# Tuning an antibody Fv against a DZANK-type domain protein

The starting design was an antibody Fv directed at a DZANK-type domain-containing protein from Bacillales.

Target, possibly one domain of the full protein: MADKDELQTCVRCKYVAVKEDKYCIRCGAPLKNRCTKEKSLMHKGCYKVNKADAKFCADCGTETTFNQLGLI

Starting design: VH: QVQLQQSGPELVKPGVSVKISCKASGYTSKFYVMYWVKQRPGQGLEWIGWIVVNPGEPKYNEKFKGKATLTADTSSSTASMQLSSLTSEDSAVYFCARPDPDGIWYWGQGTSVTVSS VL: DIVLTQSPASLAVSLGQRATISCRASESLSLDGYADMNWYQQKPGQPPKLLIYRVSTLASGIPARFSGSGSRTDFTLTINPVEADDVATYYCQQLLRSSLTFGSGTKLEIK

Numbering runs sequentially along each chain, without an antibody scheme. All complexes were modelled, so every binding outcome drawn from them is a prediction, not a measurement.

The Fv sat across the target loop from Asp21 to Gly28. Heavy-chain Val33 and Trp50 and light-chain Leu95 gathered around target Ile25, whose backbone hydrogen-bonded with heavy-chain Tyr35. Target Arg26 lay against heavy-chain Pro99, formed a salt bridge with light-chain Asp36, and hydrogen-bonded to light-chain Tyr34 and the backbone of heavy-chain Pro101. Farther out, the heavy chain reached target Arg12, Lys22 and Tyr23, while the light chain covered target strand residues Leu7, Tyr15, Val16 and Val18.

Each candidate was made from, and compared with, the incumbent, meaning the best design so far.

## Candidate 1

Heavy-chain Tyr27Gln, Pro99Arg and Gly103Tyr together brought a large predicted loss. Heavy-chain Tyr27 had only grazed target Arg12, while in CDR-H3 Pro99 had rested on target Arg26 with Gly103 just within reach. The candidate could not be placed reliably, leaving its contacts unknown. Added positive charge and bulk beside a target arginine could have caused repulsion or crowding.

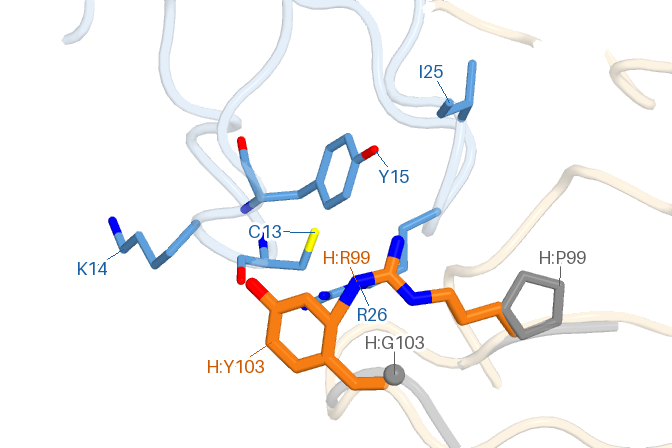
Heavy-chain Pro99Arg and Gly103Tyr are overlaid on the earlier pose near target Tyr15, Ile25 and Arg26, with old side chains gray, new ones orange and target residues blue. These views use one predicted model apiece and draw its polar contacts as dashes; the description keeps to bonds found in a majority of the models.

## Candidate 2

Predicted binding was weaker with heavy-chain Pro99Gln and light-chain Leu96Trp. The proline had supported target Arg26, whereas the leucine had made only glancing contact with target Tyr15. No dependable pose emerged. A flexible, polar glutamine may have been a poor substitute for the compact ring, but the bulky tryptophan could equally have been responsible.

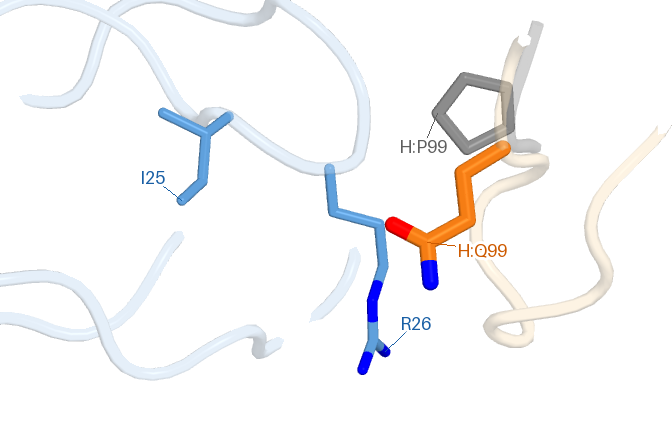
Heavy-chain Pro99Gln is shown beside target Ile25 and Arg26.

## Candidate 3

Pairing heavy-chain Pro55Arg with light-chain Leu31Met was predicted to diminish binding. The arginine kept the proline's packing against target Tyr23 and added a hydrogen bond to it. The methionine retained target Leu7 and also reached Val16. Elsewhere, heavy-chain Phe31 lost contact with target Leu71. The local gains did not translate into a better design, and the contacts offered no clear explanation.

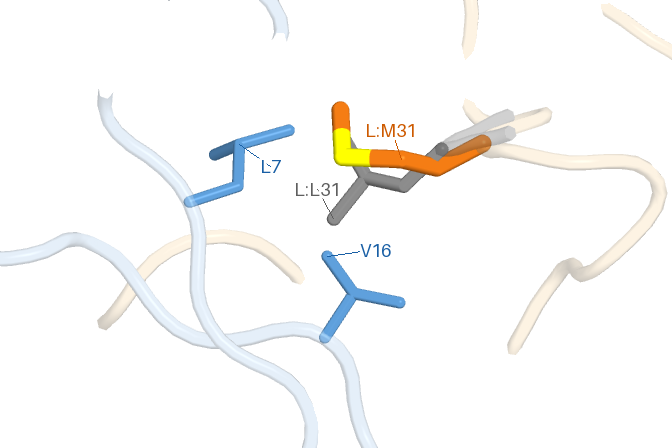
Light-chain Leu31Met appears with target Leu7 and Val16, with the old binder laid onto the new pose.

## Candidate 4

With light-chain Asp36Ser alone, the modelled interface deteriorated sharply. The aspartate in CDR-L1 had formed the salt bridge to target Arg26, and without it the Fv found no convincing placement. Serine can hydrogen-bond, but it is short and uncharged. Because nothing else changed, the result suggested that a negative charge here helped anchor the target loop.

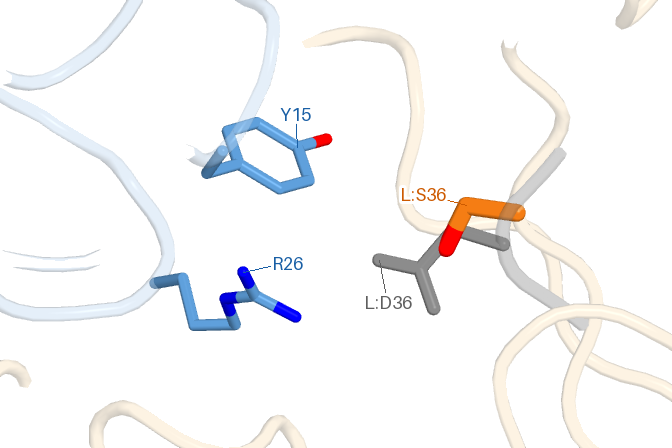
Light-chain Asp36Ser is drawn with target Tyr15 and Arg26.

## Candidate 5

Heavy-chain Glu57Val was predicted to boost binding, and this candidate became the incumbent. The glutamate in CDR-H2 had formed a salt bridge with target Lys22, whereas valine merely brushed target Tyr23. The contacts alone did not account for the gain. One possibility is that this ion pair repaid little of the cost of taking water from its charges and restraining its flexible side chains.

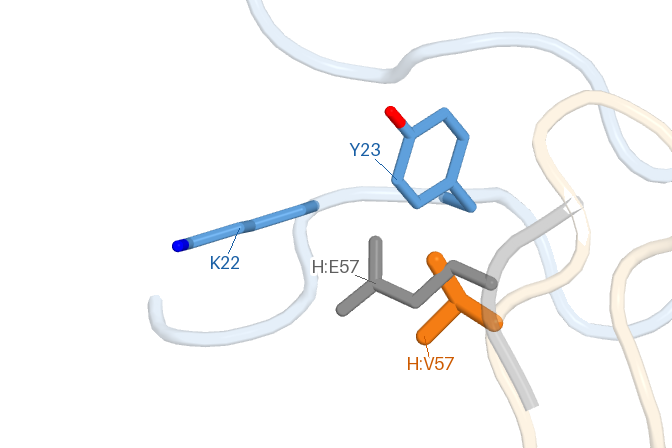
Heavy-chain Glu57Val is shown near target Lys22 and Tyr23.

## Candidate 6

Heavy-chain Pro99Ala with light-chain Glu27Ile and Asp32Glu gave a predicted loss. Alanine scarcely reached target Arg26, on which the proline had rested. In the light chain, position 27 had no consistent target contact in either form, and Glu32 lost the aspartate's faint touch on target Leu7.

Neighbours shifted too. Light-chain Leu95 gained packing against target Arg26, but heavy-chain Pro101 came away from target Cys27 and light-chain Arg97 from target Val18. Removing the proline ring may have loosened the fit, although its effect was not isolated.

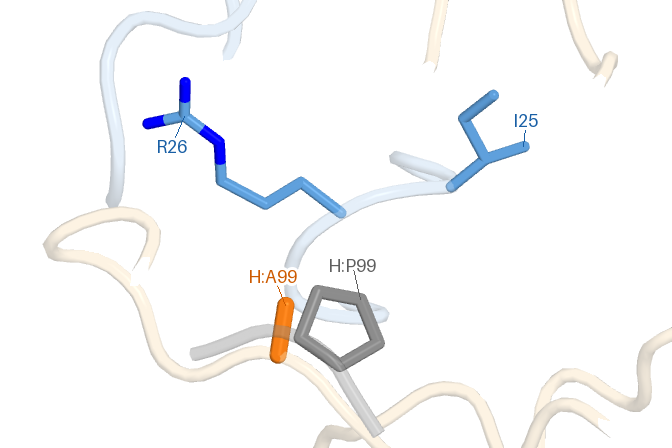
Heavy-chain Pro99Ala appears next to target Ile25 and Arg26.

## Candidate 7

Light-chain Asp36Ser and Arg97Lys made predicted binding much weaker. The aspartate had paired with target Arg26 and the arginine had lain against target Val18, but the new complex was too uncertain to interpret. Since Asp36Ser alone had already caused a large predicted loss, it was the likely cause here, and little could be learned about the lysine.

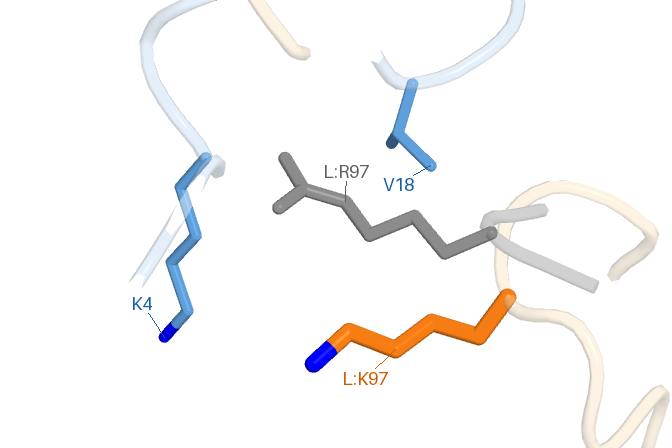
Light-chain Arg97Lys is superimposed on the earlier pose near target Lys4 and Val18.

## Candidate 8

Heavy-chain Tyr35Leu and Pro99Glu produced a steep predicted loss. The tyrosine had hydrogen-bonded to the backbone of target Ile25, which a leucine side chain cannot do. Glutamate might seem a natural partner for target Arg26, but it replaced the proline's packing surface, and that arginine already had an acidic partner. With no trustworthy pose, these explanations remained tentative.

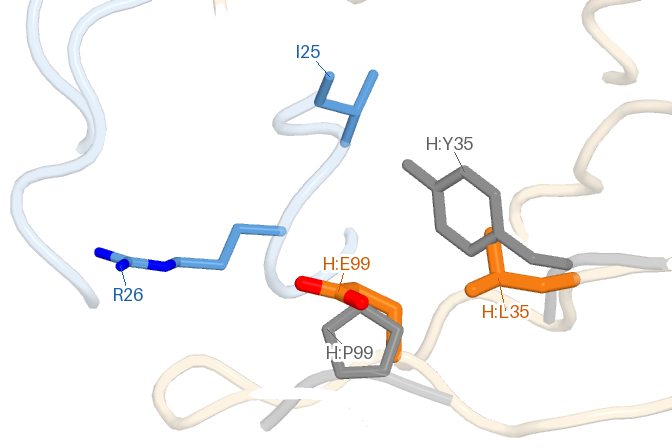
Heavy-chain Pro99Glu and Tyr35Leu are drawn with target Ile25 and Arg26.

## Candidate 9

After heavy-chain Val33Phe and Tyr35Phe, the modelled interface deteriorated greatly. Both original residues had held target Ile25, the valine by packing and the tyrosine by a hydrogen bond to its backbone. The candidate had no well-defined binding position. The larger ring at heavy-chain 33 may have overfilled the space, while phenylalanine at 35 lacked the bonding hydroxyl. Either change, or both, could have mattered.

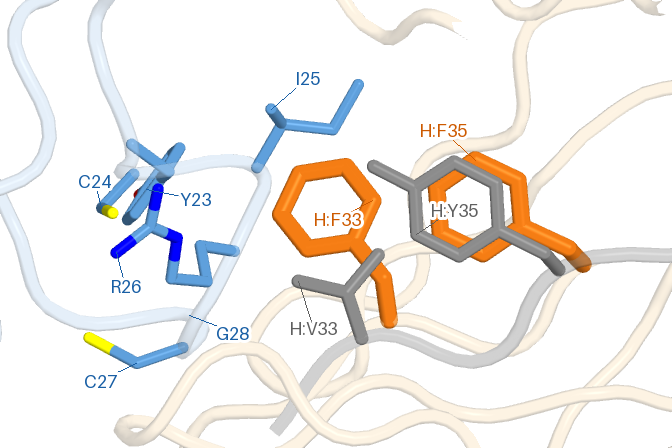
Heavy-chain Val33Phe and Tyr35Phe are shown along the target loop from Tyr23 to Gly28.

## Candidate 10

Heavy-chain Phe31Leu and light-chain Asp36Glu yielded a predicted gain, and both were carried forward. In the incumbent, the phenylalanine had touched target Arg12, Gly28, Ala29, Pro30 and Leu69. Leucine packed only against target Ala29, though its backbone still hydrogen-bonded to target Arg12.

The glutamate preserved the salt bridge to target Arg26 and added packing against target Tyr15. Keeping the charge on a longer side chain plausibly helped, consistent with the serine results, but the credit could not be divided between the mutations.

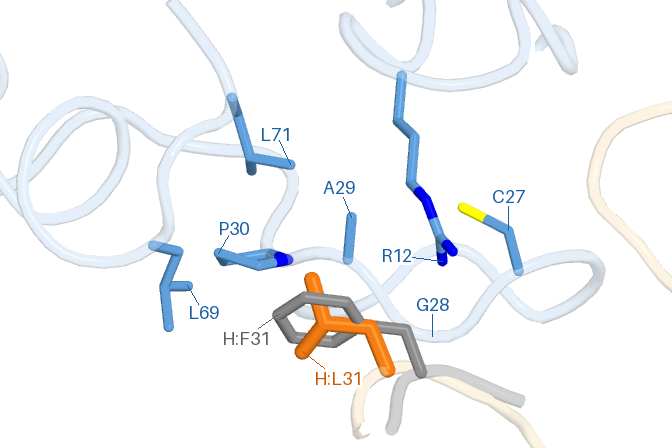
Heavy-chain Phe31Leu appears among target Arg12, Gly28, Ala29, Pro30 and Leu69.

## Candidate 11

Heavy-chain Pro99Glu and Gly103Asp were predicted to diminish binding severely. The proline had pressed against target Arg26 and the glycine had lightly touched it, but no reliable arrangement was found for their replacements. More acid around this arginine was evidently no simple route to improvement. The new charges may have repelled each other, or replacing proline and glycine may have reshaped CDR-H3.

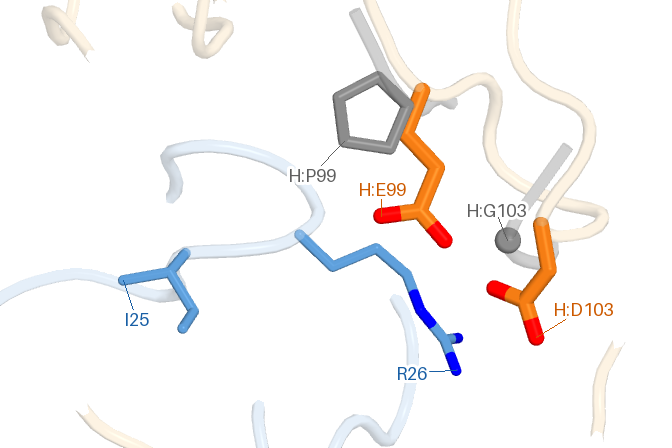
Heavy-chain Pro99Glu and Gly103Asp are laid onto the earlier pose beside target Ile25 and Arg26.

## Candidate 12

Heavy-chain Asn54His left predicted binding essentially unchanged, so the incumbent stayed. Asparagine had skimmed target Tyr23 and Gly28. Histidine did likewise and just reached target Leu69. Such marginal contacts fitted a position at the rim of the interface, where neither side chain contributed much.

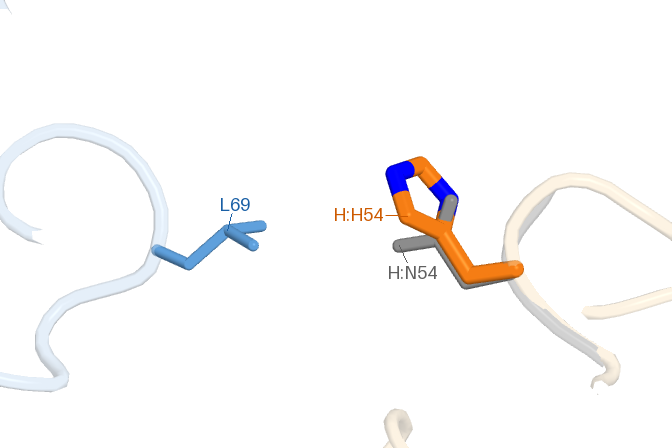
Heavy-chain Asn54His is shown with target Leu69.

## Candidate 13

Combining heavy-chain Leu31Gly and Gly103Ile with light-chain Arg54Tyr left predicted binding far weaker. The leucine had contacted target Ala29 and bonded through its backbone to target Arg12, while the other two residues had been at the fringe of target Arg26. Modelling gave no credible pose. Glycine could have loosened CDR-H1, and isoleucine could have crowded CDR-H3, but the tyrosine could not be ruled out.

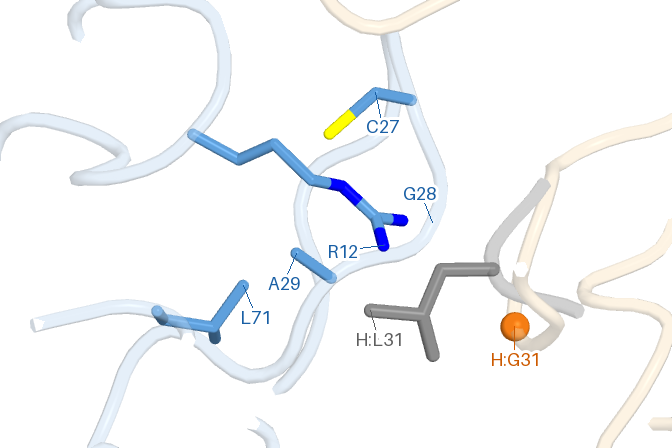
Heavy-chain Leu31Gly is drawn near target Arg12, Cys27, Gly28 and Ala29.

## Candidate 14

With heavy-chain Pro101Ile and light-chain Asp32Arg and Leu96Gln, the modelled interface improved, giving a new incumbent. Isoleucine kept the backbone hydrogen bond to target Arg26 and the packing against Cys13, while trading target Cys27 for Arg12. Light-chain Gln96, like the leucine before it, hardly met target Tyr15.

The clearest change was at light-chain 32. Aspartate had only grazed target Lys4 and Leu7, but the longer arginine lay against Leu7 and hydrogen-bonded to its backbone and to target Thr9. This may have contributed, though it was never tested alone. Elsewhere, heavy-chain Leu31 gained packing against target Arg12, and light-chain Arg54 came close to target Arg26, a potentially repulsive pairing.

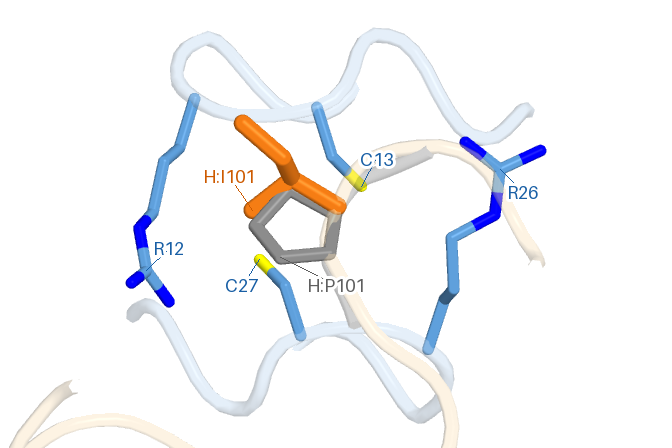
Heavy-chain Pro101Ile appears with target Arg12, Cys13, Arg26 and Cys27.

## Candidate 15

Heavy-chain Val52Arg and light-chain Ser98His led to a large predicted loss. Arginine retained the valine's contacts with target Tyr23 and Gly28, while histidine kept the hydrogen bond to target Asp21 and added packing against Val18. However, heavy-chain Tyr32 lost its backbone-to-backbone hydrogen bond with target Cys27, and heavy-chain Pro55 parted from target Tyr23. The larger side chains may have nudged the target loop out of its seat.

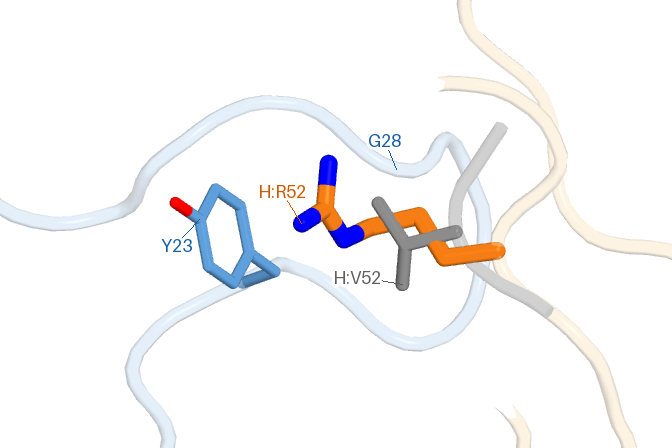
Heavy-chain Val52Arg is shown against target Tyr23 and Gly28.

## The resulting design

Candidate 14 was the best overall, with much stronger predicted binding than the start and a confidently modelled interface. It carried heavy-chain Phe31Leu, Glu57Val and Pro101Ile, and light-chain Asp32Arg, Asp36Glu and Leu96Gln.

Final design: VH: QVQLQQSGPELVKPGVSVKISCKASGYTSKLYVMYWVKQRPGQGLEWIGWIVVNPGVPKYNEKFKGKATLTADTSSSTASMQLSSLTSEDSAVYFCARPDIDGIWYWGQGTSVTVSS VL: DIVLTQSPASLAVSLGQRATISCRASESLSLRGYAEMNWYQQKPGQPPKLLIYRVSTLASGIPARFSGSGSRTDFTLTINPVEADDVATYYCQQLQRSSLTFGSGTKLEIK

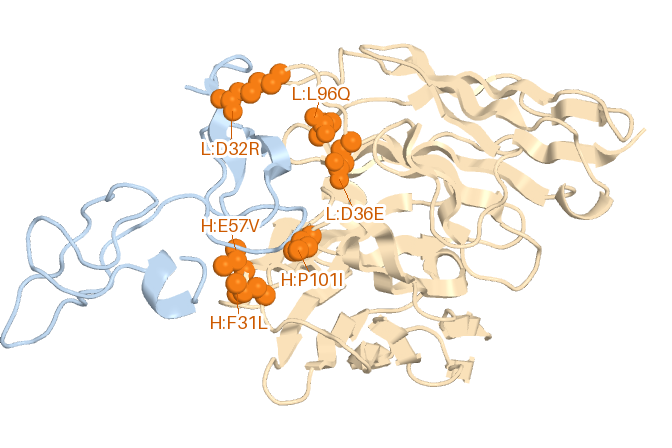
The whole final complex shows the target in pale blue and the binder in pale orange, with side chains that differ from the start as orange spheres.

## What this target wants from a binder

The predictions favored a close fit around target Ile25 and Arg26. For Arg26, that meant an acid at light-chain 36, glutamate in the best design, with proline at heavy-chain 99 and glycine at 103. For Ile25, it meant heavy-chain Val33, Trp50 and a hydrogen-bonding Tyr35, alongside light-chain Leu95. The case for the acid was the most direct, since the other positions changed only in combinations or not at all.

Around this core, the predictions favored valine over glutamate at heavy-chain 57. As parts of combined changes, they also favored aliphatic residues at heavy-chain 31 and 101, and an arginine at light-chain 32 reaching target Leu7 and Thr9.

They argued against removing the light-chain 36 charge, and against combinations that replaced heavy-chain Pro99 or Gly103, removed the heavy-chain Tyr35 hydroxyl, or enlarged heavy-chain 33 or 52. Preserving the packing and backbone hydrogen bonds along the target loop appeared to matter more than adding side-chain contacts.